# Mutating a helical minibinder against AIM41

The target is Altered inheritance of mitochondria protein 41 (AIM41), a mitochondrial protein from Saccharomycetaceae, and the binder has 63 residues. All structures and binding effects here are predictions, with no measurement behind them.

Target sequence: MNFMLRRNGGQFQKFGFFIRCNSTESFYSKAILGLKKDLKQAMLAKDDLKKTTIRNMLSTIKNKEIDAKDTKFDEFTLFGIYSKLINQRKDSISDYLKNNREDLAGKEEQELKLIQTYLDSLPIASPQEIDTKVEKFLNDLKEKEGTVPMKDVFSKVDWNTLTKEWKASQSMIKSSIVSKYKNIF

Starting design: QRERARRIFRRYRKRRKRAFRRYMRRNAAKFPNKADRIYAEKQYDYENYPADMRMYHFLFGPV

The predicted pose of the binder on its target:
Amino acid sequence: MNFMLRRNGGQFQKFGFFIRCNSTESFYSKAILGLKKDLKQAMLAKDDLKKTTIRNMLSTIKNKEIDAKDTKFDEFTLFGIYSKLINQRKDSISDYLKNNREDLAGKEEQELKLIQTYLDSLPIASPQEIDTKVEKFLNDLKEKEGTVPMKDVFSKVDWNTLTKEWKASQSMIKSSIVSKYKNIF
Amino acid sequence: QRERARRIFRRYRKRRKRAFRRYMRRNAAKFPNKADRIYAEKQYDYENYPADMRMYHFLFGPV
């Protein structure tokens, strides 16, 4: 994934872009194939922790696909799913510790760490990177146009360009704008 | 048609989870507290992934 991102903007990127248009595999599809490969490897190695964790991830992805009608599935879809699964593990760890079951909490933490490695592999900007870029954008906007209503801030964003350049969903950027707006305006 | 398949698949999963909860009630000594029950239900769901995928392919086809 980093290989493709490093080649943006060069002459090779123009021809690489054409070649990528002939390849129909998305990051989403490649990530799911990777999970299925890792599941097979966990089954052969008799690694029950990986096996059960990856099965839960694949089941959750499949349930999302079944329930959605018109949603495009991309890396942001996986980000949402993996984040939810991690939060569920955090809640379970709390419940296990309340019941003096440190053994179960430890197993759950190992599952959390595994899911975190898959979350970290997604080509998505960190919340800190997004917040930094939003702060700069809002400060620049204030300097040029003074106080701008939040509605007008959203209308001034080129969402197609910014989501690609920042590696962030529109929802992620909007949330950061809402949280930073009061501090800047 | 697609929505009928979704409803059948959800019902299939719900019925299977209900059956496992009945098993836990019948075997309450094995599941003495909330943590044991939470863990057992989670493991049961994970163990049934292959069966769920077979039912999915039956209802929705290979692709």

The binder rests both of its helices on a largely helical surface. On the first, Arg6, Phe9, Arg10 and Arg13 meet the target's Asn63, Ile66 and Asp67. The second runs from Ala35, against target Tyr96, past Lys42, near target Glu108 and Glu111, to Tyr56, against target Lys62 and Ile66. In between, binder Tyr46, Tyr49 and Pro50 cover the target helix from Thr52 to Ser59.

## 1. Lys42→Glu

Binder Lys42 forms salt bridges with target Glu108 and Glu111, close to the like-charged Arg89. With Lys42→Glu, the complex is predicted to be looser than with the starting design. No reliable pose emerges. Repulsion from the glutamates probably outweighs any attraction to Arg89, and lysine stays.

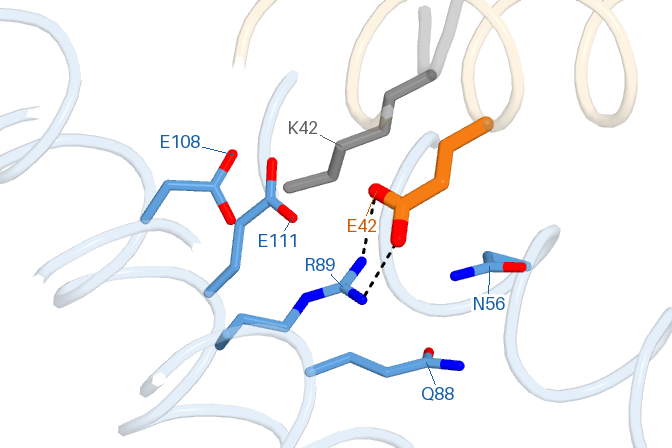
Lys42→Glu near Arg89, Glu108 and Glu111, with the old side chain gray, the new one orange and target residues blue. In every panel, a dashed line is a polar contact in that particular model; only those that persist from model to model count as bonds in the text.

## 2. Glu3→Met and Tyr39→Trp

Binder Glu3 grazes target Lys69, and Tyr39 leans on target Leu104. Together, the mutations are expected to leave binding about as it is. Met3 finds no lasting partner, while Trp39 spreads over target Tyr96, Leu104 and Lys107. The broader contact brings no net gain, and neither is kept.

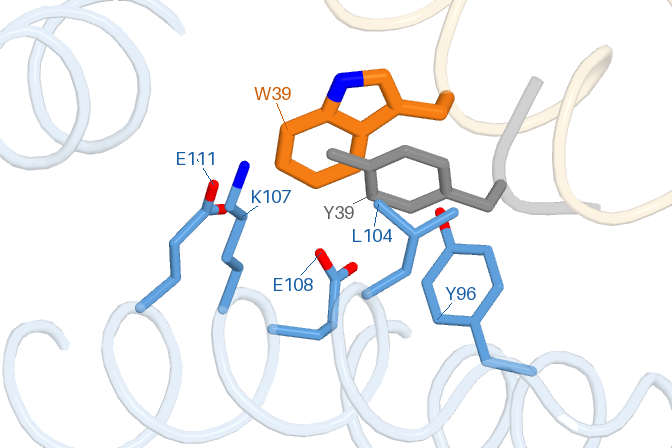
Tyr39→Trp beside target Tyr96, Leu104 and Lys107.

## 3. Glu47→Met

Binder Glu47 has no consistent contact with the target. For predicted binding, Glu47→Met is roughly neutral. The binder adopts a different pose, in which methionine only brushes target Arg55, Leu58 and Ser59, perhaps too lightly to matter. The starting design stands.

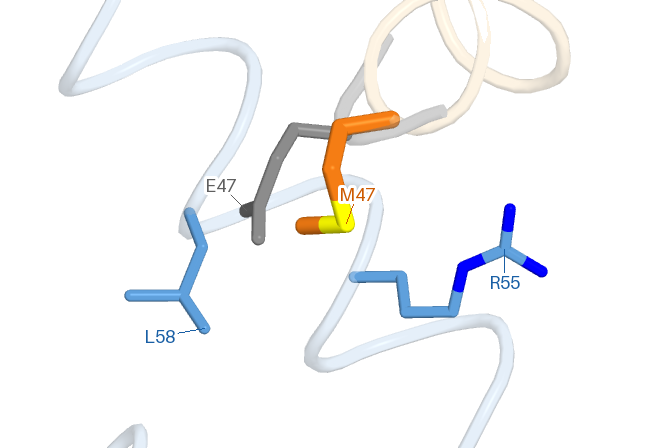
Glu47→Met near target Arg55 and Leu58, with the old binder laid onto the new pose.

## 4. Lys42→Arg

This design changes the lysine bridging target Glu108 and Glu111. The variant is predicted to be a far stronger binder and becomes the best design so far. Arginine keeps the salt bridges and also packs against target Asn56 and Arg89. Its broad, flat guanidinium group probably fills the site better at the same charge. Nearby, binder Asn33 and Ala35 gain hydrogen bonds to target Asn99 and Asp95, respectively, though Asp36 loses its salt bridge to target Arg101.

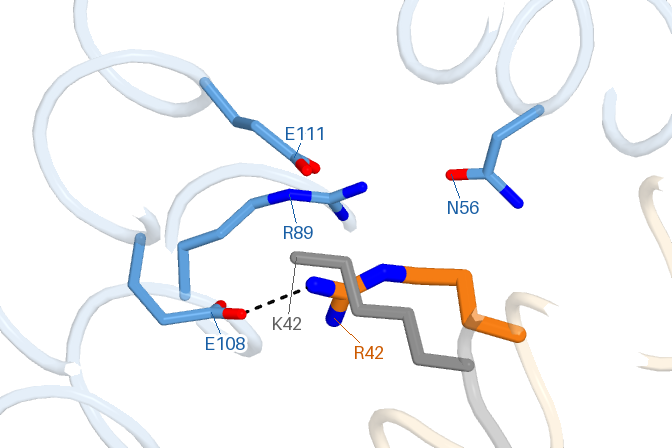
Lys42→Arg among target Asn56, Arg89, Glu108 and Glu111.

## 5. Glu3→Leu and Met53→Ile

Binder Glu3 now pairs with target Lys69, and Met53 lies against target Lys62. Introducing both mutations lowers the predicted affinity. Leu3 hardly reaches Lys69, and the shorter, branched Ile53 has no stable target contact. Either loss could be responsible, and both mutations are dropped.

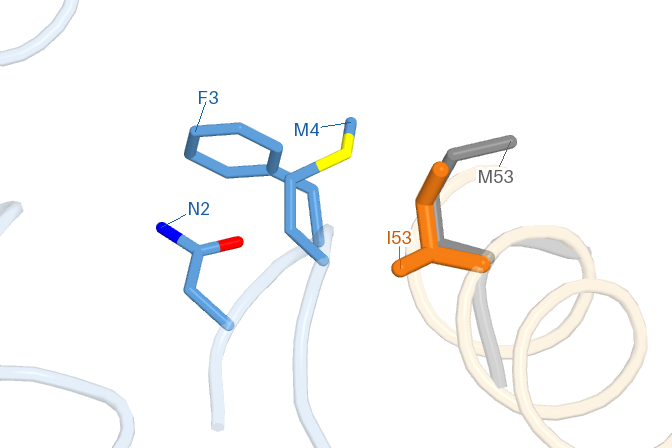
Met53→Ile with target Asn2, Phe3 and Met4, the old binder laid onto the new pose.

## 6. Arg13→Lys and Tyr39→Phe

Binder Arg13 hydrogen-bonds to target Asn63 and pairs with Asp67, while Tyr39 hydrogen-bonds to target Lys107. The modelled complex is much looser than with the best design so far, and its pose is uncertain. Lysine offers fewer hydrogen-bond donors and phenylalanine lacks the hydroxyl, but their effects cannot be separated. Neither is kept.

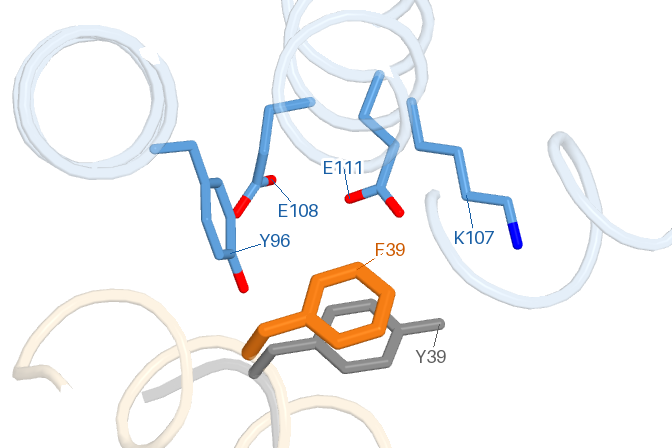
Tyr39→Phe near target Tyr96, Lys107, Glu108 and Glu111.

## 7. Arg6→Glu

Binder Arg6 hydrogen-bonds to the backbone of target Ile66 and Asp67 and rests against Ile66 and Lys69. The predicted effect of Arg6→Glu is weaker binding. Glutamate merely skims Ile66 and cannot donate hydrogen bonds to backbone carbonyls. Binder Arg10 picks up a bond to the Ile66 backbone, apparently not enough to compensate, so Arg6 stays.

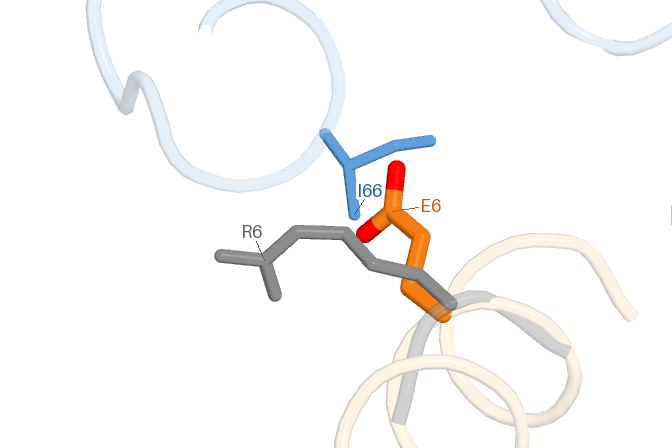
Arg6→Glu beside target Ile66, with the old binder laid onto the new pose.

## 8. Asn33→Thr and Tyr56→Ile

Asn33, in the binder's loop, hydrogen-bonds to target Asn99, and Tyr56 sits on target Ile66. In the prediction, the pair is beneficial, giving a new best design so far. Thr33 hydrogen-bonds to target Asp95 while still touching Asn99. Ile56 contacts target Lys62 and Ile66, as binder Met53 leaves Lys62. Binder Phe60 also settles onto Ile66, and Asp36 regains target Arg101. A better fit at either end of the helix could explain the gain.

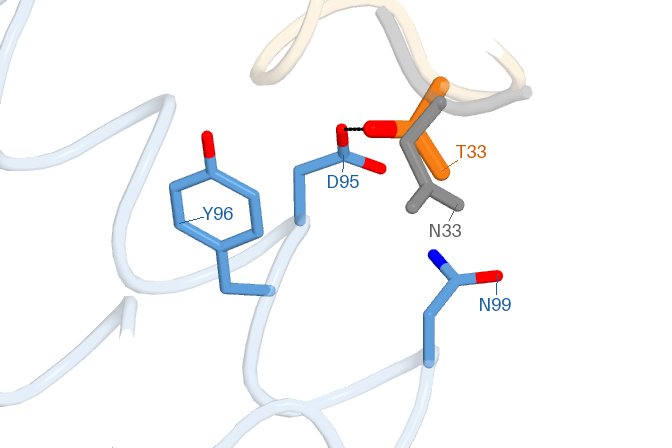
Asn33→Thr beside target Asp95, Tyr96 and Asn99.

## 9. Arg42→Tyr

Binder Arg42 lies against target Arg89 and bridges Glu108 and Glu111. The tyrosine variant is computed to be a much weaker binder, with no dependable pose. A flat side chain alone seems insufficient where the glutamates call for positive charge. Arginine is retained.

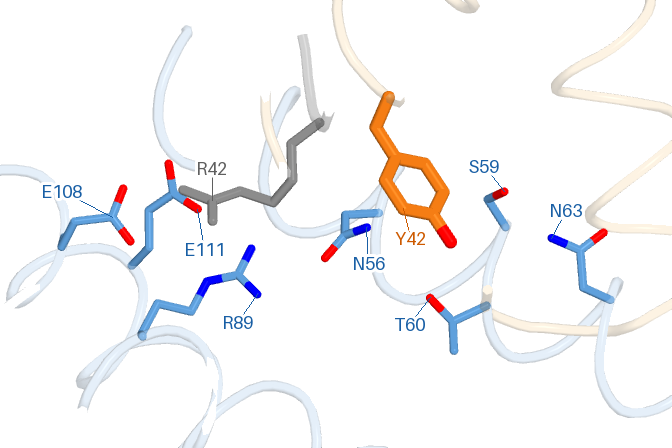
Arg42→Tyr near target Arg89, Glu108 and Glu111, with the variant laid onto the earlier design's pose.

## 10. Phe60→Ile

Binder Phe60 packs against target Ile66. Introducing isoleucine reduces the expected affinity. It scarcely meets Ile66, and binder Arg10 loses its salt bridge to target Asp67. The ring's reach probably matters beyond simple hydrophobicity, so Phe60 stays.

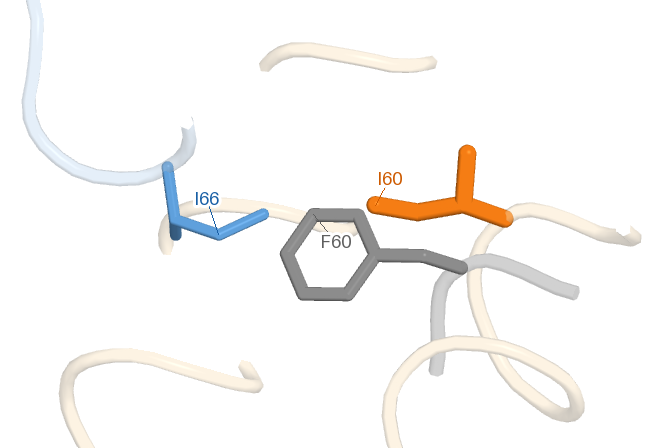
Phe60→Ile next to target Ile66.

## 11. Arg13→Lys and Arg42→Met

Binder Arg13 engages target Asn63 and Asp67, while Arg42 engages target Arg89, Glu108 and Glu111. The complex bearing both mutations is predicted to be far looser, with no trustworthy pose, and they are discarded. Losing the charge at 42 fits the earlier results, but Arg13→Lys also appears in design 6 and may contribute.

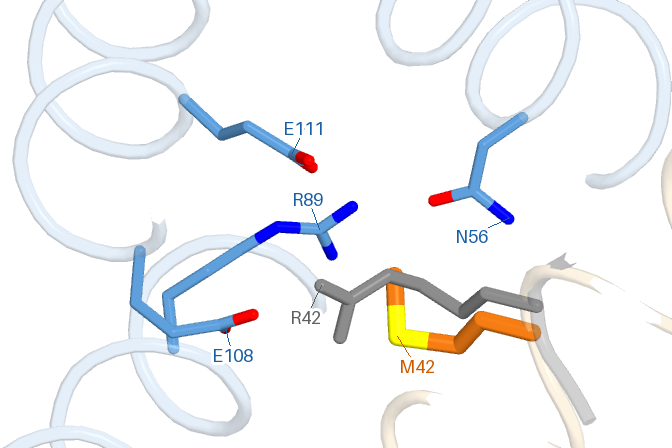
Arg42→Met near target Arg89, Glu108 and Glu111, with the variant laid onto the earlier design's pose.

## 12. Ala35→Lys and Asp36→Phe

Binder Ala35 nestles against target Ser92, Asp95 and Tyr96. Asp36 hydrogen-bonds to target Tyr96 and pairs with Arg101. The mutations are predicted to weaken binding greatly. Lys35 reaches target Asp91, and Phe36 covers target Tyr96, Asn99, Arg101 and Leu104. However, the pose shifts, separating binder Arg10 from target Asp67 and loosening Arg13 from target Asn63. The added bulk may push the binder out of place. Neither is kept.

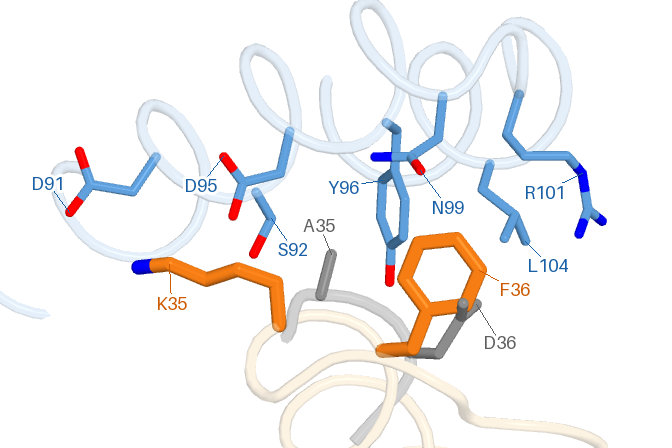
Ala35→Lys and Asp36→Phe near target Asp91, Asp95, Tyr96 and Arg101.

## 13. Phe20→Val

Phe20, on the binder's first helix, makes no lasting target contact. For modelled binding, Phe20→Val is detrimental and is dropped. Valine also stays clear of the target, yet binder Lys34 and Asp36 lose hydrogen bonds to target Asp95 and Tyr96, respectively. Direct contacts offer no explanation, though the ring may support the binder's own fold.

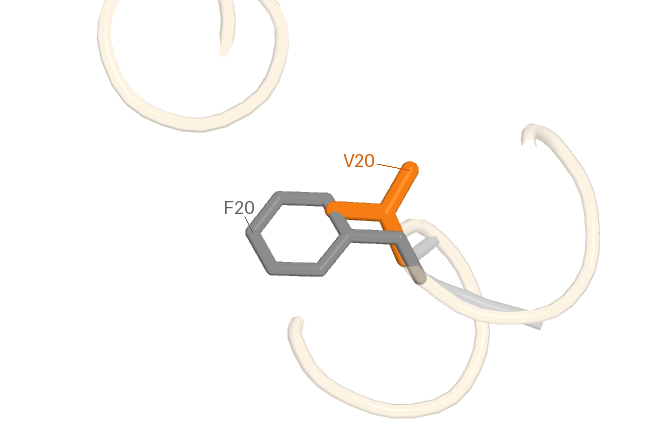
Phe20→Val, with no target residue close enough to draw.

## 14. Asp36→Met and Gln43→Asn

Binder Asp36 bonds with target Tyr96 and Arg101, while Gln43 grazes target Thr52. This variant is predicted to be the weaker binder and is set aside. Met36 trades those polar bonds for contact with target Leu104, and Asn43 remains marginal. The pose shifts, taking binder Tyr46 off target Lys51 and Thr52. As in design 12, losing the aspartate is a plausible but unisolated cause.

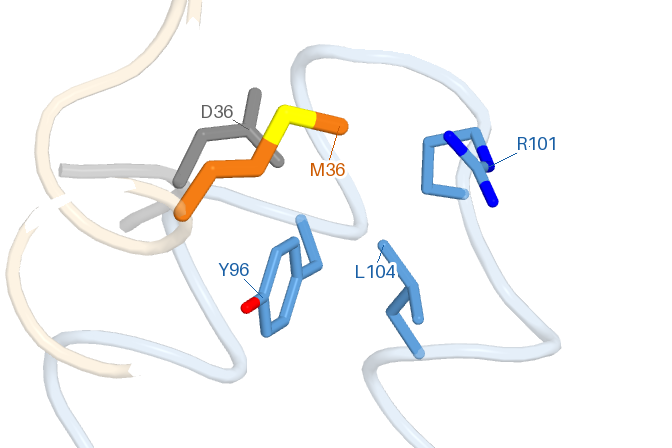
Asp36→Met near target Tyr96, Arg101 and Leu104.

## 15. Tyr39→Arg

Binder Tyr39 now only brushes target Tyr96, Glu108 and Glu111. Introducing arginine raises the predicted affinity, making this the best design so far. Arg39 lies along target Lys107 and joins binder Arg42 in salt bridges to both glutamates. Added positive charge seems to suit this acidic patch in a way the aromatic side chains do not.

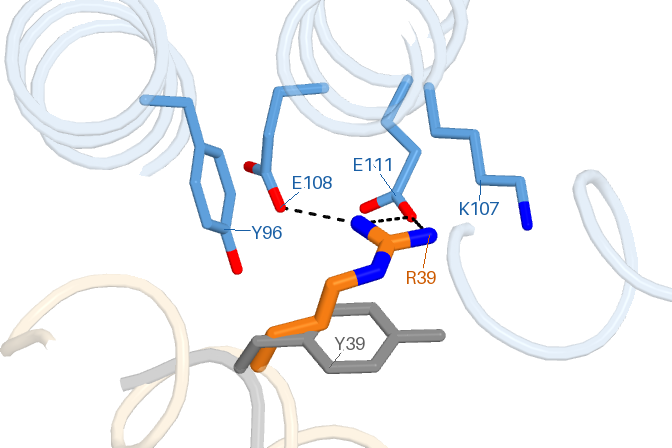
Tyr39→Arg beside target Lys107, Glu108 and Glu111.

## 16. Asp45→Gln

Binder Asp45 has no regular partner on the target. With Asp45→Gln, the modelled complex is about as tight as with the best design so far. Glutamine hydrogen-bonds to target Asn56 and Ser59, but these bonds may simply replace ones to water. It is not carried forward.

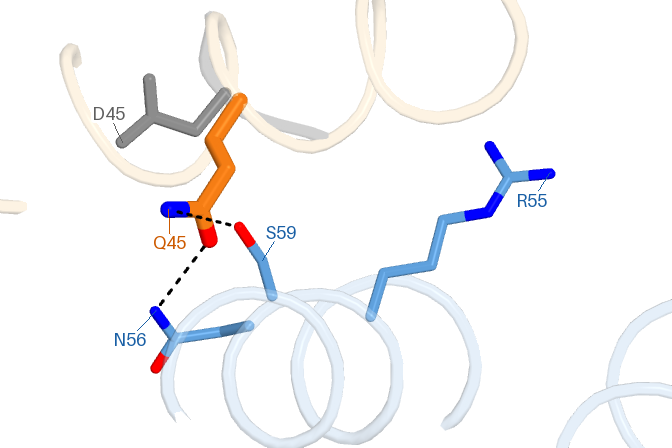
Asp45→Gln near target Arg55, Asn56 and Ser59.

## 17. Pro50→Glu

Binder Pro50 rests on target Arg55. Pro50→Glu is expected to leave binding essentially unchanged. Glutamate keeps that contact and adds a salt bridge, but binder Arg6 and Arg13 lose packing against target Asp67 and Asn63, respectively. These changes may cancel, and proline stays.

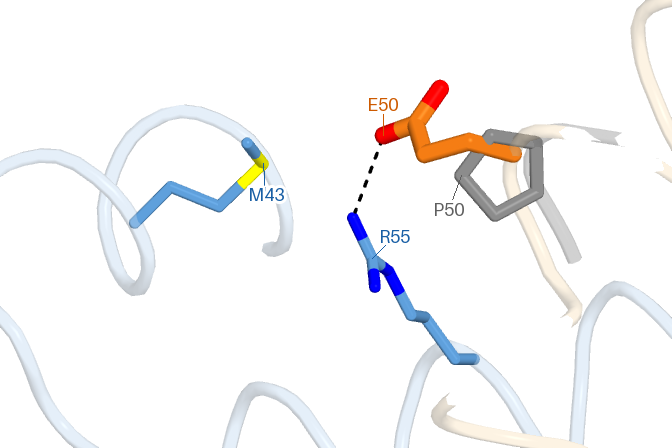
Pro50→Glu near target Met43 and Arg55.

## 18. Arg10→Gln and Asp45→Gln

Binder Arg10 forms a salt bridge with target Asp67, while Asp45 has no steady contact. For predicted binding, the pair is about neutral and is not adopted. Gln10 hydrogen-bonds to Asp67, and Gln45 only grazes target Asn56. Since Asp45→Gln alone changes little, a neutral polar side chain seems adequate at 10.

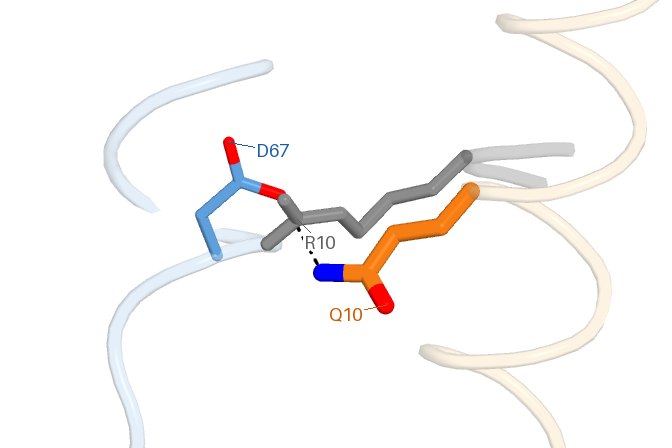
Arg10→Gln beside target Asp67.

## The final design

Design 15 is the best overall, carrying Asn33→Thr, Tyr39→Arg, Lys42→Arg and Tyr56→Ile. It is predicted to bind far more strongly than the starting design, with a confidently modelled interface.

Final sequence: QRERARRIFRRYRKRRKRAFRRYMRRNAAKFPTKADRIRAERQYDYENYPADMRMIHFLFGPV

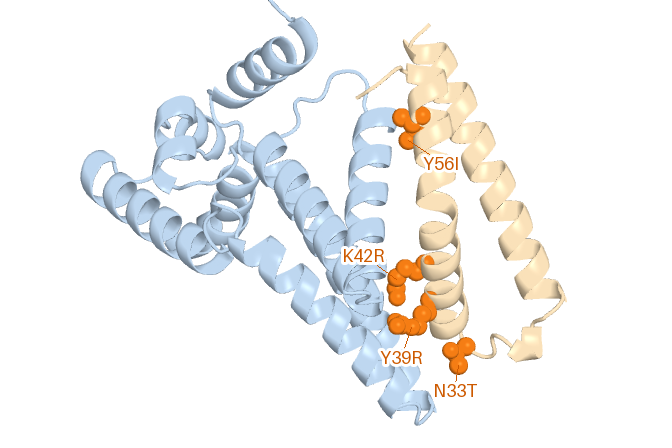
The whole final complex, with the target pale blue, the binder pale orange and side chains that differ from the start as orange spheres.

## What this target wants

Above all, the predictions favor positive charge facing target Glu108 and Glu111: arginine at binder position 42, supported by another at 39. Around target Ile66, they favor a long hydrogen-bond donor such as Arg6 and a large hydrophobic side chain such as Phe60. Ile56 and Thr33 are favored as a pair.

Small Ala35 and acidic Asp36 appear to suit target Tyr96 and Arg101, and Arg13 appears to suit target Asn63, though none is tested alone. Binder Phe9, Tyr46 and Tyr49 provide aromatic packing but are never varied.

The predictions disfavor acidic or uncharged residues at 42, glutamate at 6, smaller side chains at 20 and 60, and bulk at 35 and 36 together. Extra polar contacts from 45 or 50 bring no computed gain, so a new contact does not by itself make a better design.